Engineer: The target is an N-acetyltransferase domain-containing protein: MTELTFRDALPADIPTMLMLSHAGDPRGSDTPPLDPASLEDPRYRAAFDAITADPNHRLIVAERSGEVVGTLQISILPGLPRFGMSRGLLENVHIRADQRGNGLGSAMVLWAIERCREAGCGIVQLTSNKVRLDAHRFYRKLGFEPSHEGFKLML

The starting nanobody, numbered sequentially like the target, is: QVQLQESGGGLVQPGGSLRLSCAASGLTSSIFVMGWFRQAPGKEREFVAMINRRSGYTDYADSVKGRFTISRDNGKNTVYLQMDSLKPEDTAVYYCAAEVVVRRGRDVWPVYTSWGQGTQVTVSS

In silico complex, binder last:
């Protein structure tokens, strides 16, 4: 049993975070191969800087034995309804494949929920690809309710 | 450290009922999910049922839906598995499991699964 540690991502984590996202692509084996040169595209650093400059957004990595084994983005969304209740949004939740099934994903999401609670959020929300039944069971296990539909429009 | 103790197994005829119990002790405040797995001879351990300790949300393997019900006591340190309409295919050693997340400070959270020793359920004519 090795300790799982959470921290804000650093620019040096960008390639690992992108690799984790690629490995978790819902297309599975149909996912195009990752071009290593693309990991250094300056648009990723620009996005990283934009996210981390805003105190309402955090890029998080989970470490185990000195390795980044998970990542997610936490966003705090101010809201007017419900007496101005803030909402937490979790995005890009990925766990390295060899670490799945041992409680790390649960700990990471529970940790993120606690950060949202500390920020004053009244709810935490996320969206999950409808075809990922294992992900749906995972979030239901953690107490999330699939009460709404997600709609996407490609621009 | 979390310890789990199962009880309630035994021999029952097809169509009968049994109620399993699992009592947790130790660092019980660090448990967020408790559940049951089973392992028949020559087969891999399989998921049966789980309950979120805080919310009460439950989930079941398809093979037991409608026949098994997981529940918890008021203190949330004991979970029960009510098994109705038992079939020979339900014969297995039933293990209680707890997912444990220890909050050692703000950002260091050791995680593990705790397992009981198992209790035998036999469904036989």
């Amino acid at each position: 049993m090795t300790e799982l540690t959470f921290r804000d991502a650093l620019p040096a984590d960008i390639p690992t975070m992108l690799m984790l996202s690629h490995a978790g692509d819902p297309r599975g084996s149909d996912t195009p191969p990752l071009d290593p040169a693309s990991l250094e595209d300056p648009r990723y650093r620009a996005a990283f800087d934009a996210i981390t400059a805003d105190p309402n957004h955090r890029l998080i990595v989970a470490e185990r034995s000195g390795e980044v084994v998970g990542t997610l983005q936490i966003s705090i969304l101010p809201g007017l309804p419900r007496f101005g209740m803030s909402r937490g949004l979790l995005e890009n939740v990925h766990i390295r494949a060899d670490q799945r099934g041992n409680g790390l994903g649960s700990a990471m999401v529970l940790w993120a929920i606690e950060r949202c609670r500390e920020a004053g959020c009244g709810i935490v929300q996320l969206t999950s690809n409808k075809v990922r039944l294992d992900a749906h069971r995972f979030y239901r296990k953690l107490g999330f309710e699939p009460s709404h539909e997600g709609f996407k429009l490609m621009l | 450290q979390v310890q789990l103790q199962e009880s309630g197994g035994g021999l029952v005829q097809p169509g009968g009922s049994l109620r399993l119990s699992c009592a947790a002790s130790g660092l019980t405040s660090s448990i967020f999910v408790m559940g049951w797995f089973r392992q028949a001879p020559g087969k891999e351990r399989e998921f049966v049922a789980m309950i979120n300790r805080r919310s009460g949300y439950t989930d079941y393997a398809d093979s037991v839906k409608g026949r098994f019900t997981i529940s918890r006591d008021n203190g949330k340190n004991t979970v029960y598995l009510q098994m109705d309409s038992l079939k020979p295919e339900d014969t297995a050693v039933y293990y209680c499991a707890a997912e444990v997340v220890v909050r050692r400070g703000r950002d260091v959270w050791p995680v593990y699964t705790s397992w009981g020793q198992g209790t035998q359920v036999t469904v036989s004519s």

Analyst: All structures and effects of mutations here are inferred from a model's predictions, not measured.

Engineer: What do R54K, D107N and V111I do to the nanobody?

Analyst: Predicted binding is unchanged. In CDR2, K54 no longer sits near the target's like-charged R117. In CDR3, N107 keeps the hydrogen bonds to target F6 and W111, while I111 still packs on G103 and A107 and adds a backbone bond to T2. The starting design remains the baseline.

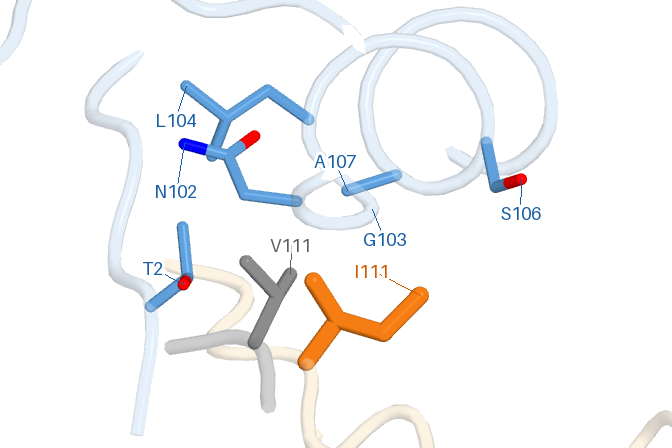
V111I near target T2, G103 and A107, with the old side chain gray, the new one orange and target residues blue. In every panel, a dashed line is a polar contact in that particular model; the text follows the consensus of the predictions, so the two can differ.

Engineer: And V108K, in CDR3?

Analyst: The model sees no real difference, so the baseline stays. Valine packs against E3 on the target's N-terminal strand; lysine reaches T5 too, but forms no salt bridge.

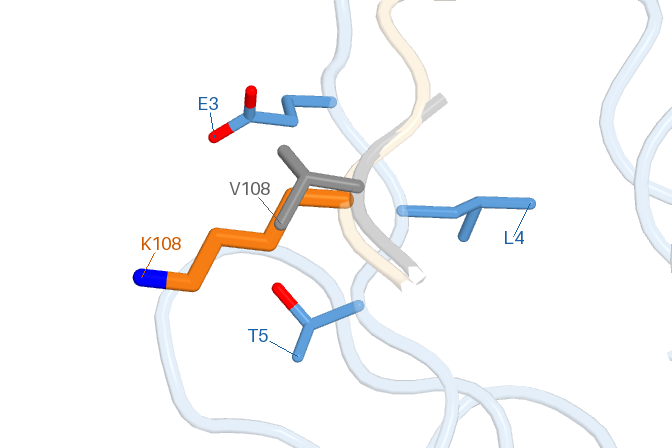
V108K beside target E3, L4 and T5.

Engineer: What about P110S in the same loop?

Analyst: Predicted binding is greatly improved, making this the baseline. Proline lies against target E3, whereas serine contacts M1, and binder R103 gains packing on target E114. Removing the rigid ring may let CDR3 settle better along the strand.

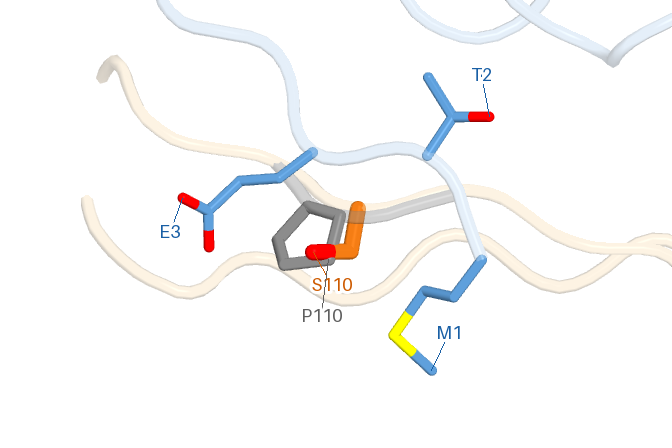
P110S with target M1, T2 and E3.

Engineer: How do F32Y in CDR1 and E99F in CDR3 fare?

Analyst: Predicted binding holds level, and neither is kept. Y32 retains target L110 but loses L142. F99 trades a salt bridge with target K141 for packing on G103 and S106, which may compensate, though binder V111 loses its packing on G103 and A107.

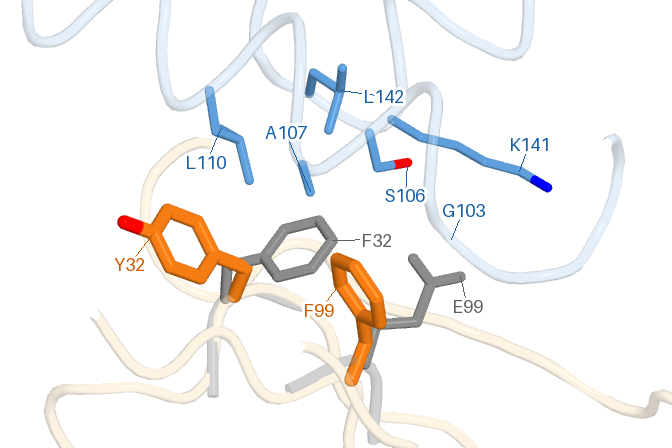
E99F and F32Y among target G103, S106, L110, K141 and L142.

Engineer: What does R54I do alone?

Analyst: It leaves predicted binding unchanged and is dropped. Isoleucine removes the positive charge near target R117 but finds no stable contact, suggesting that the repulsion costs little.

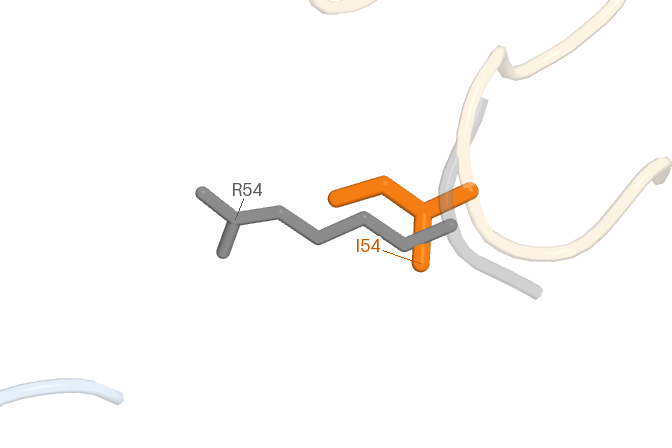
R54I, with no target residue close enough to draw.

Engineer: And E99L, D107A and V111Q together?

Analyst: That variant is far less likely to bind, by the model, and is discarded. It cannot be placed reliably, so its contacts are unknown. It gives up the side chains that pair with target K141, contact W111, and pack on G103 and A107, but their effects cannot be separated.

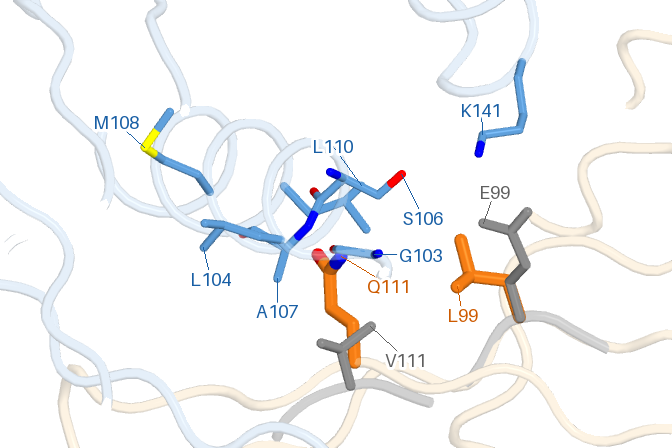
V111Q and E99L laid onto the earlier design's pose, near target G103, A107 and K141.

Engineer: What does V108K do now that S110 is present?

Analyst: Predicted binding is improved, and K108 joins the baseline. Valine's packing on target E3 gives way to glancing contact with L4 and T5, which does not explain the gain. The same mutation was neutral with P110, so context seems to matter.

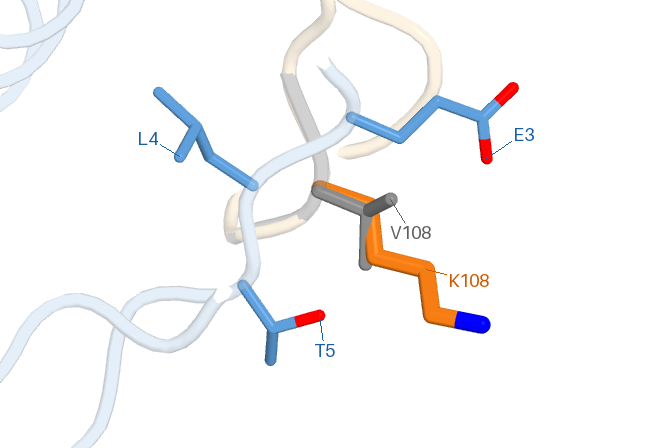
V108K alongside target E3, L4 and T5.

Engineer: What happens with M50E, E99W and V111G?

Analyst: Predicted binding is sharply reduced, with no dependable docked structure, so the baseline stands. Binder M50 and E99 both engage target K141, and V111 packs on T2, G103 and A107. Glycine cannot supply that packing, and tryptophan may crowd the site, but no single mutation can be blamed.

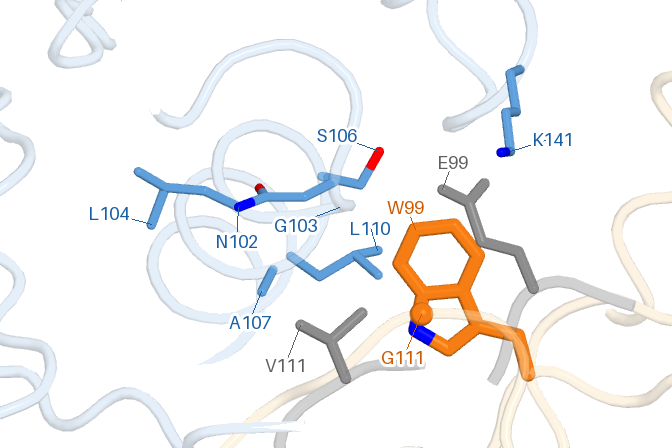
V111G and E99W near target G103, A107 and K141.

Engineer: How about V33A in CDR1 with R54I?

Analyst: By the model, this variant is less likely to bind, and it is set aside. V33 packs on target K141, while neither A33 nor I54 holds a lasting contact. R54I was neutral earlier, so suspicion falls on V33A.

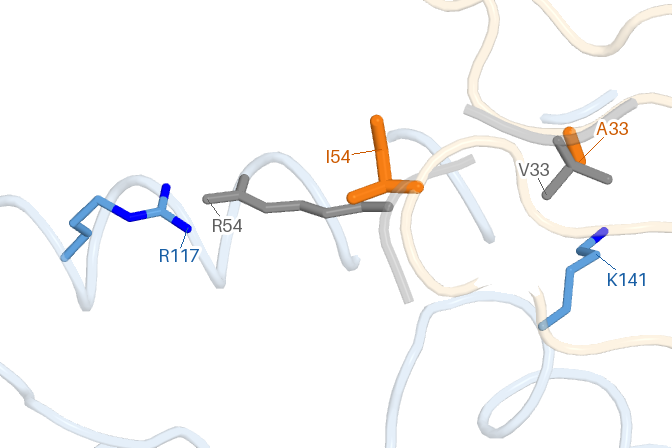
V33A and R54I with target K141 and R117.

Engineer: And V33A by itself?

Analyst: Predicted binding is again reduced, so V33 stays. On this baseline, alanine appears too short to reach target K141, whose long hydrocarbon stem offers a surface for packing.

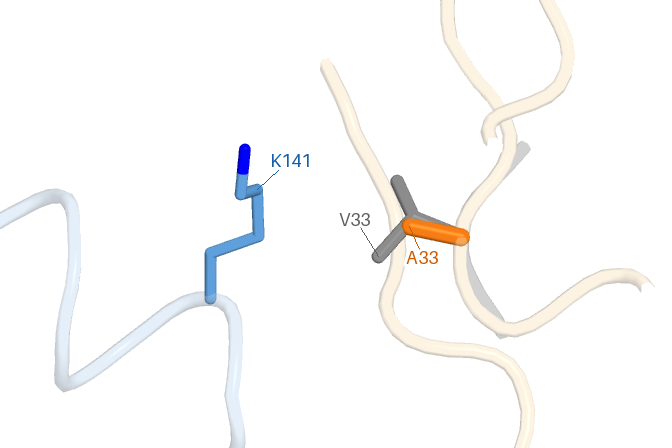
V33A next to target K141.

Engineer: What comes of F32V, N52S and Y112E?

Analyst: The variant is more likely to bind, by the model, and becomes the baseline. V32 only grazes target L110 and L142, where phenylalanine packed. In CDR2, S52 keeps the hydrogen bond to target K141's backbone and adds packing, while binder S55 gains a bond to R140's backbone. E112 contacts target M1 as tyrosine did. Smaller side chains may let CDR2 sit closer, but the credit belongs to the set.

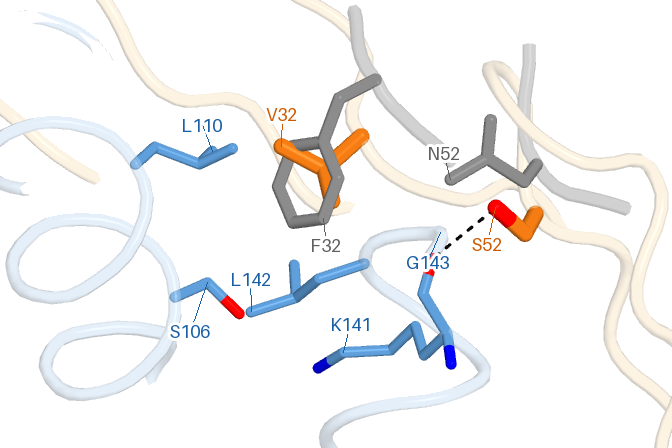
F32V and N52S near target L110, K141 and L142.

Engineer: What about R54H, R106F and V111Y?

Analyst: Predicted binding is reduced, and none carries forward. H54, like arginine here, has no stable partner. F106 keeps the backbone bonds to target W111 and R115 but loses the salt bridge to E118. Y111 spreads onto target L4, N102 and L104, while binder S52 loses its bond to K141. The added packing may not repay those polar losses.

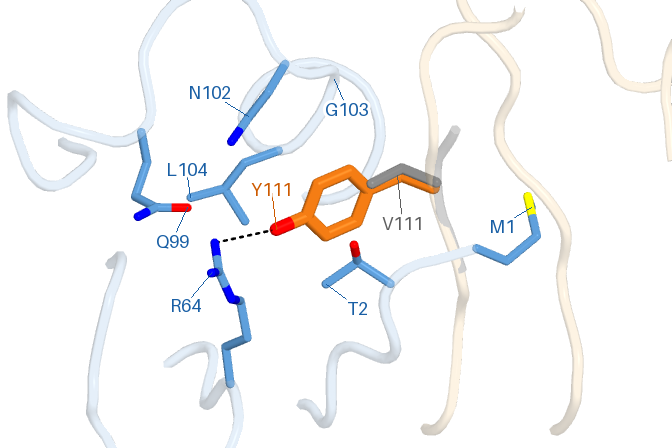
V111Y among target T2, N102, G103 and L104.

Engineer: And Y57I in CDR2 with D107G?

Analyst: The model finds this variant much less likely to bind and cannot position it with confidence, so it is dropped. Y57 normally rests on target R140, while D107 bonds to F6's backbone and to W111. Glycine could loosen that part of CDR3, though losing the tyrosine may matter as much.

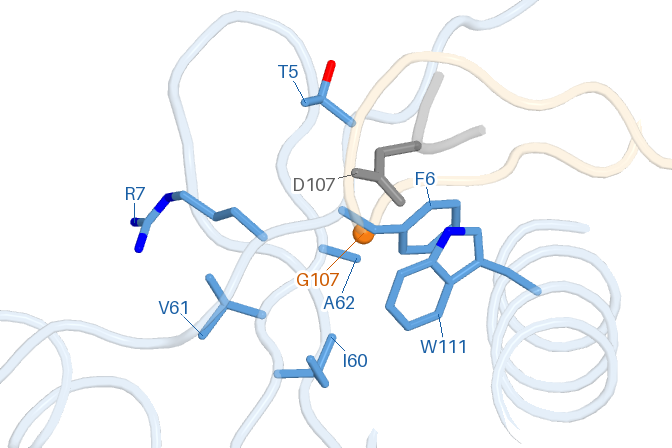
D107G laid onto the earlier design's pose, near target F6 and W111.

Engineer: What does V33A do when paired with R54F?

Analyst: Predicted binding is improved, and both enter the baseline. Where arginine had no lasting contact, F54 packs on target L110 and L142, the hydrophobic patch binder F32 once covered. A33 now maintains the contact with target K141. The ring plausibly drives the gain, perhaps using room left by F32V, but no variant isolates it.

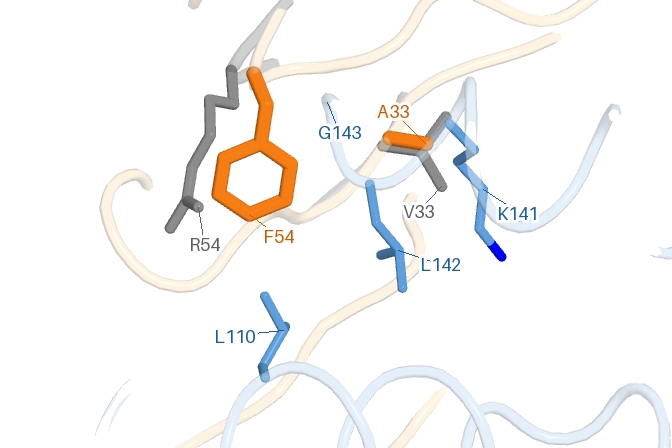
R54F and V33A by target L110, K141 and L142.

Engineer: And F54L?

Analyst: Predicted binding is essentially unchanged, so F54 stays. Leucine covers the same target L110 and L142, suggesting that the patch needs hydrophobic contact but not necessarily an aromatic ring.

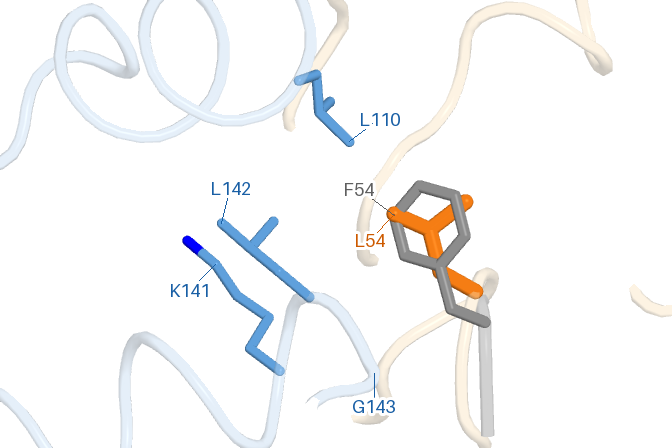
F54L against target L110 and L142.

Engineer: Which design comes out best?

Analyst: The one carrying F32V, V33A, N52S, R54F, V108K, P110S and Y112E. It has a confidently modelled interface and is far more likely to bind than the start, by the model: QVQLQESGGGLVQPGGSLRLSCAASGLTSSIVAMGWFRQAPGKEREFVAMISRFSGYTDYADSVKGRFTISRDNGKNTVYLQMDSLKPEDTAVYYCAAEVVVRRGRDKWSVETSWGQGTQVTVSS

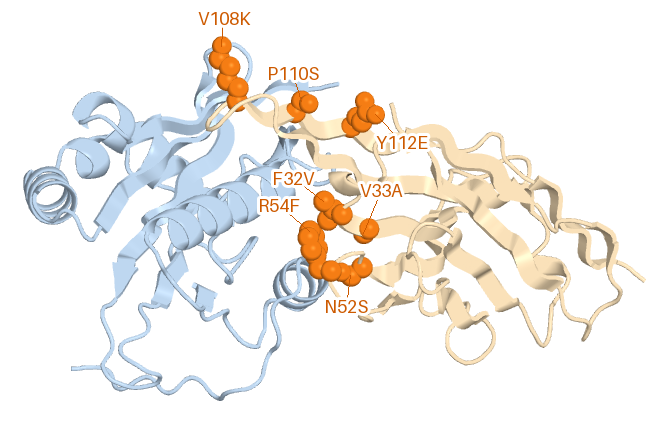
The final complex, with the target pale blue, the binder pale orange and side chains that differ from the start as orange spheres.

Engineer: What does this target want from a binder?

Analyst: The predictions favor a CDR3 that runs along the target's N-terminal strand, with binder D107, W109 and V111 making backbone bonds to F6, L4 and T2. They prefer serine to proline at binder position 110 and, with that serine, lysine at 108. Binder W109, never varied, packs on target F6 and the helix bearing L110 and W111, while binder R103 and R106 pair with that helix's acidic E114 and E118.

On the neighboring surface, they favor phenylalanine or leucine at binder position 54 over target L110 and L142, in a design with small residues at 32, 33 and 52. Binder M50, S52 and E99 surround target K141, and binder Y57 and D59 engage R140 and R137.

They argue against shortening binder V33 without nearby changes. Alanine or glycine at 107, glutamine, glycine or tyrosine at 111, leucine or tryptophan at 99, and replacements of M50, Y57 or R106 also warrant caution, though each appears only in combinations with reduced predicted binding.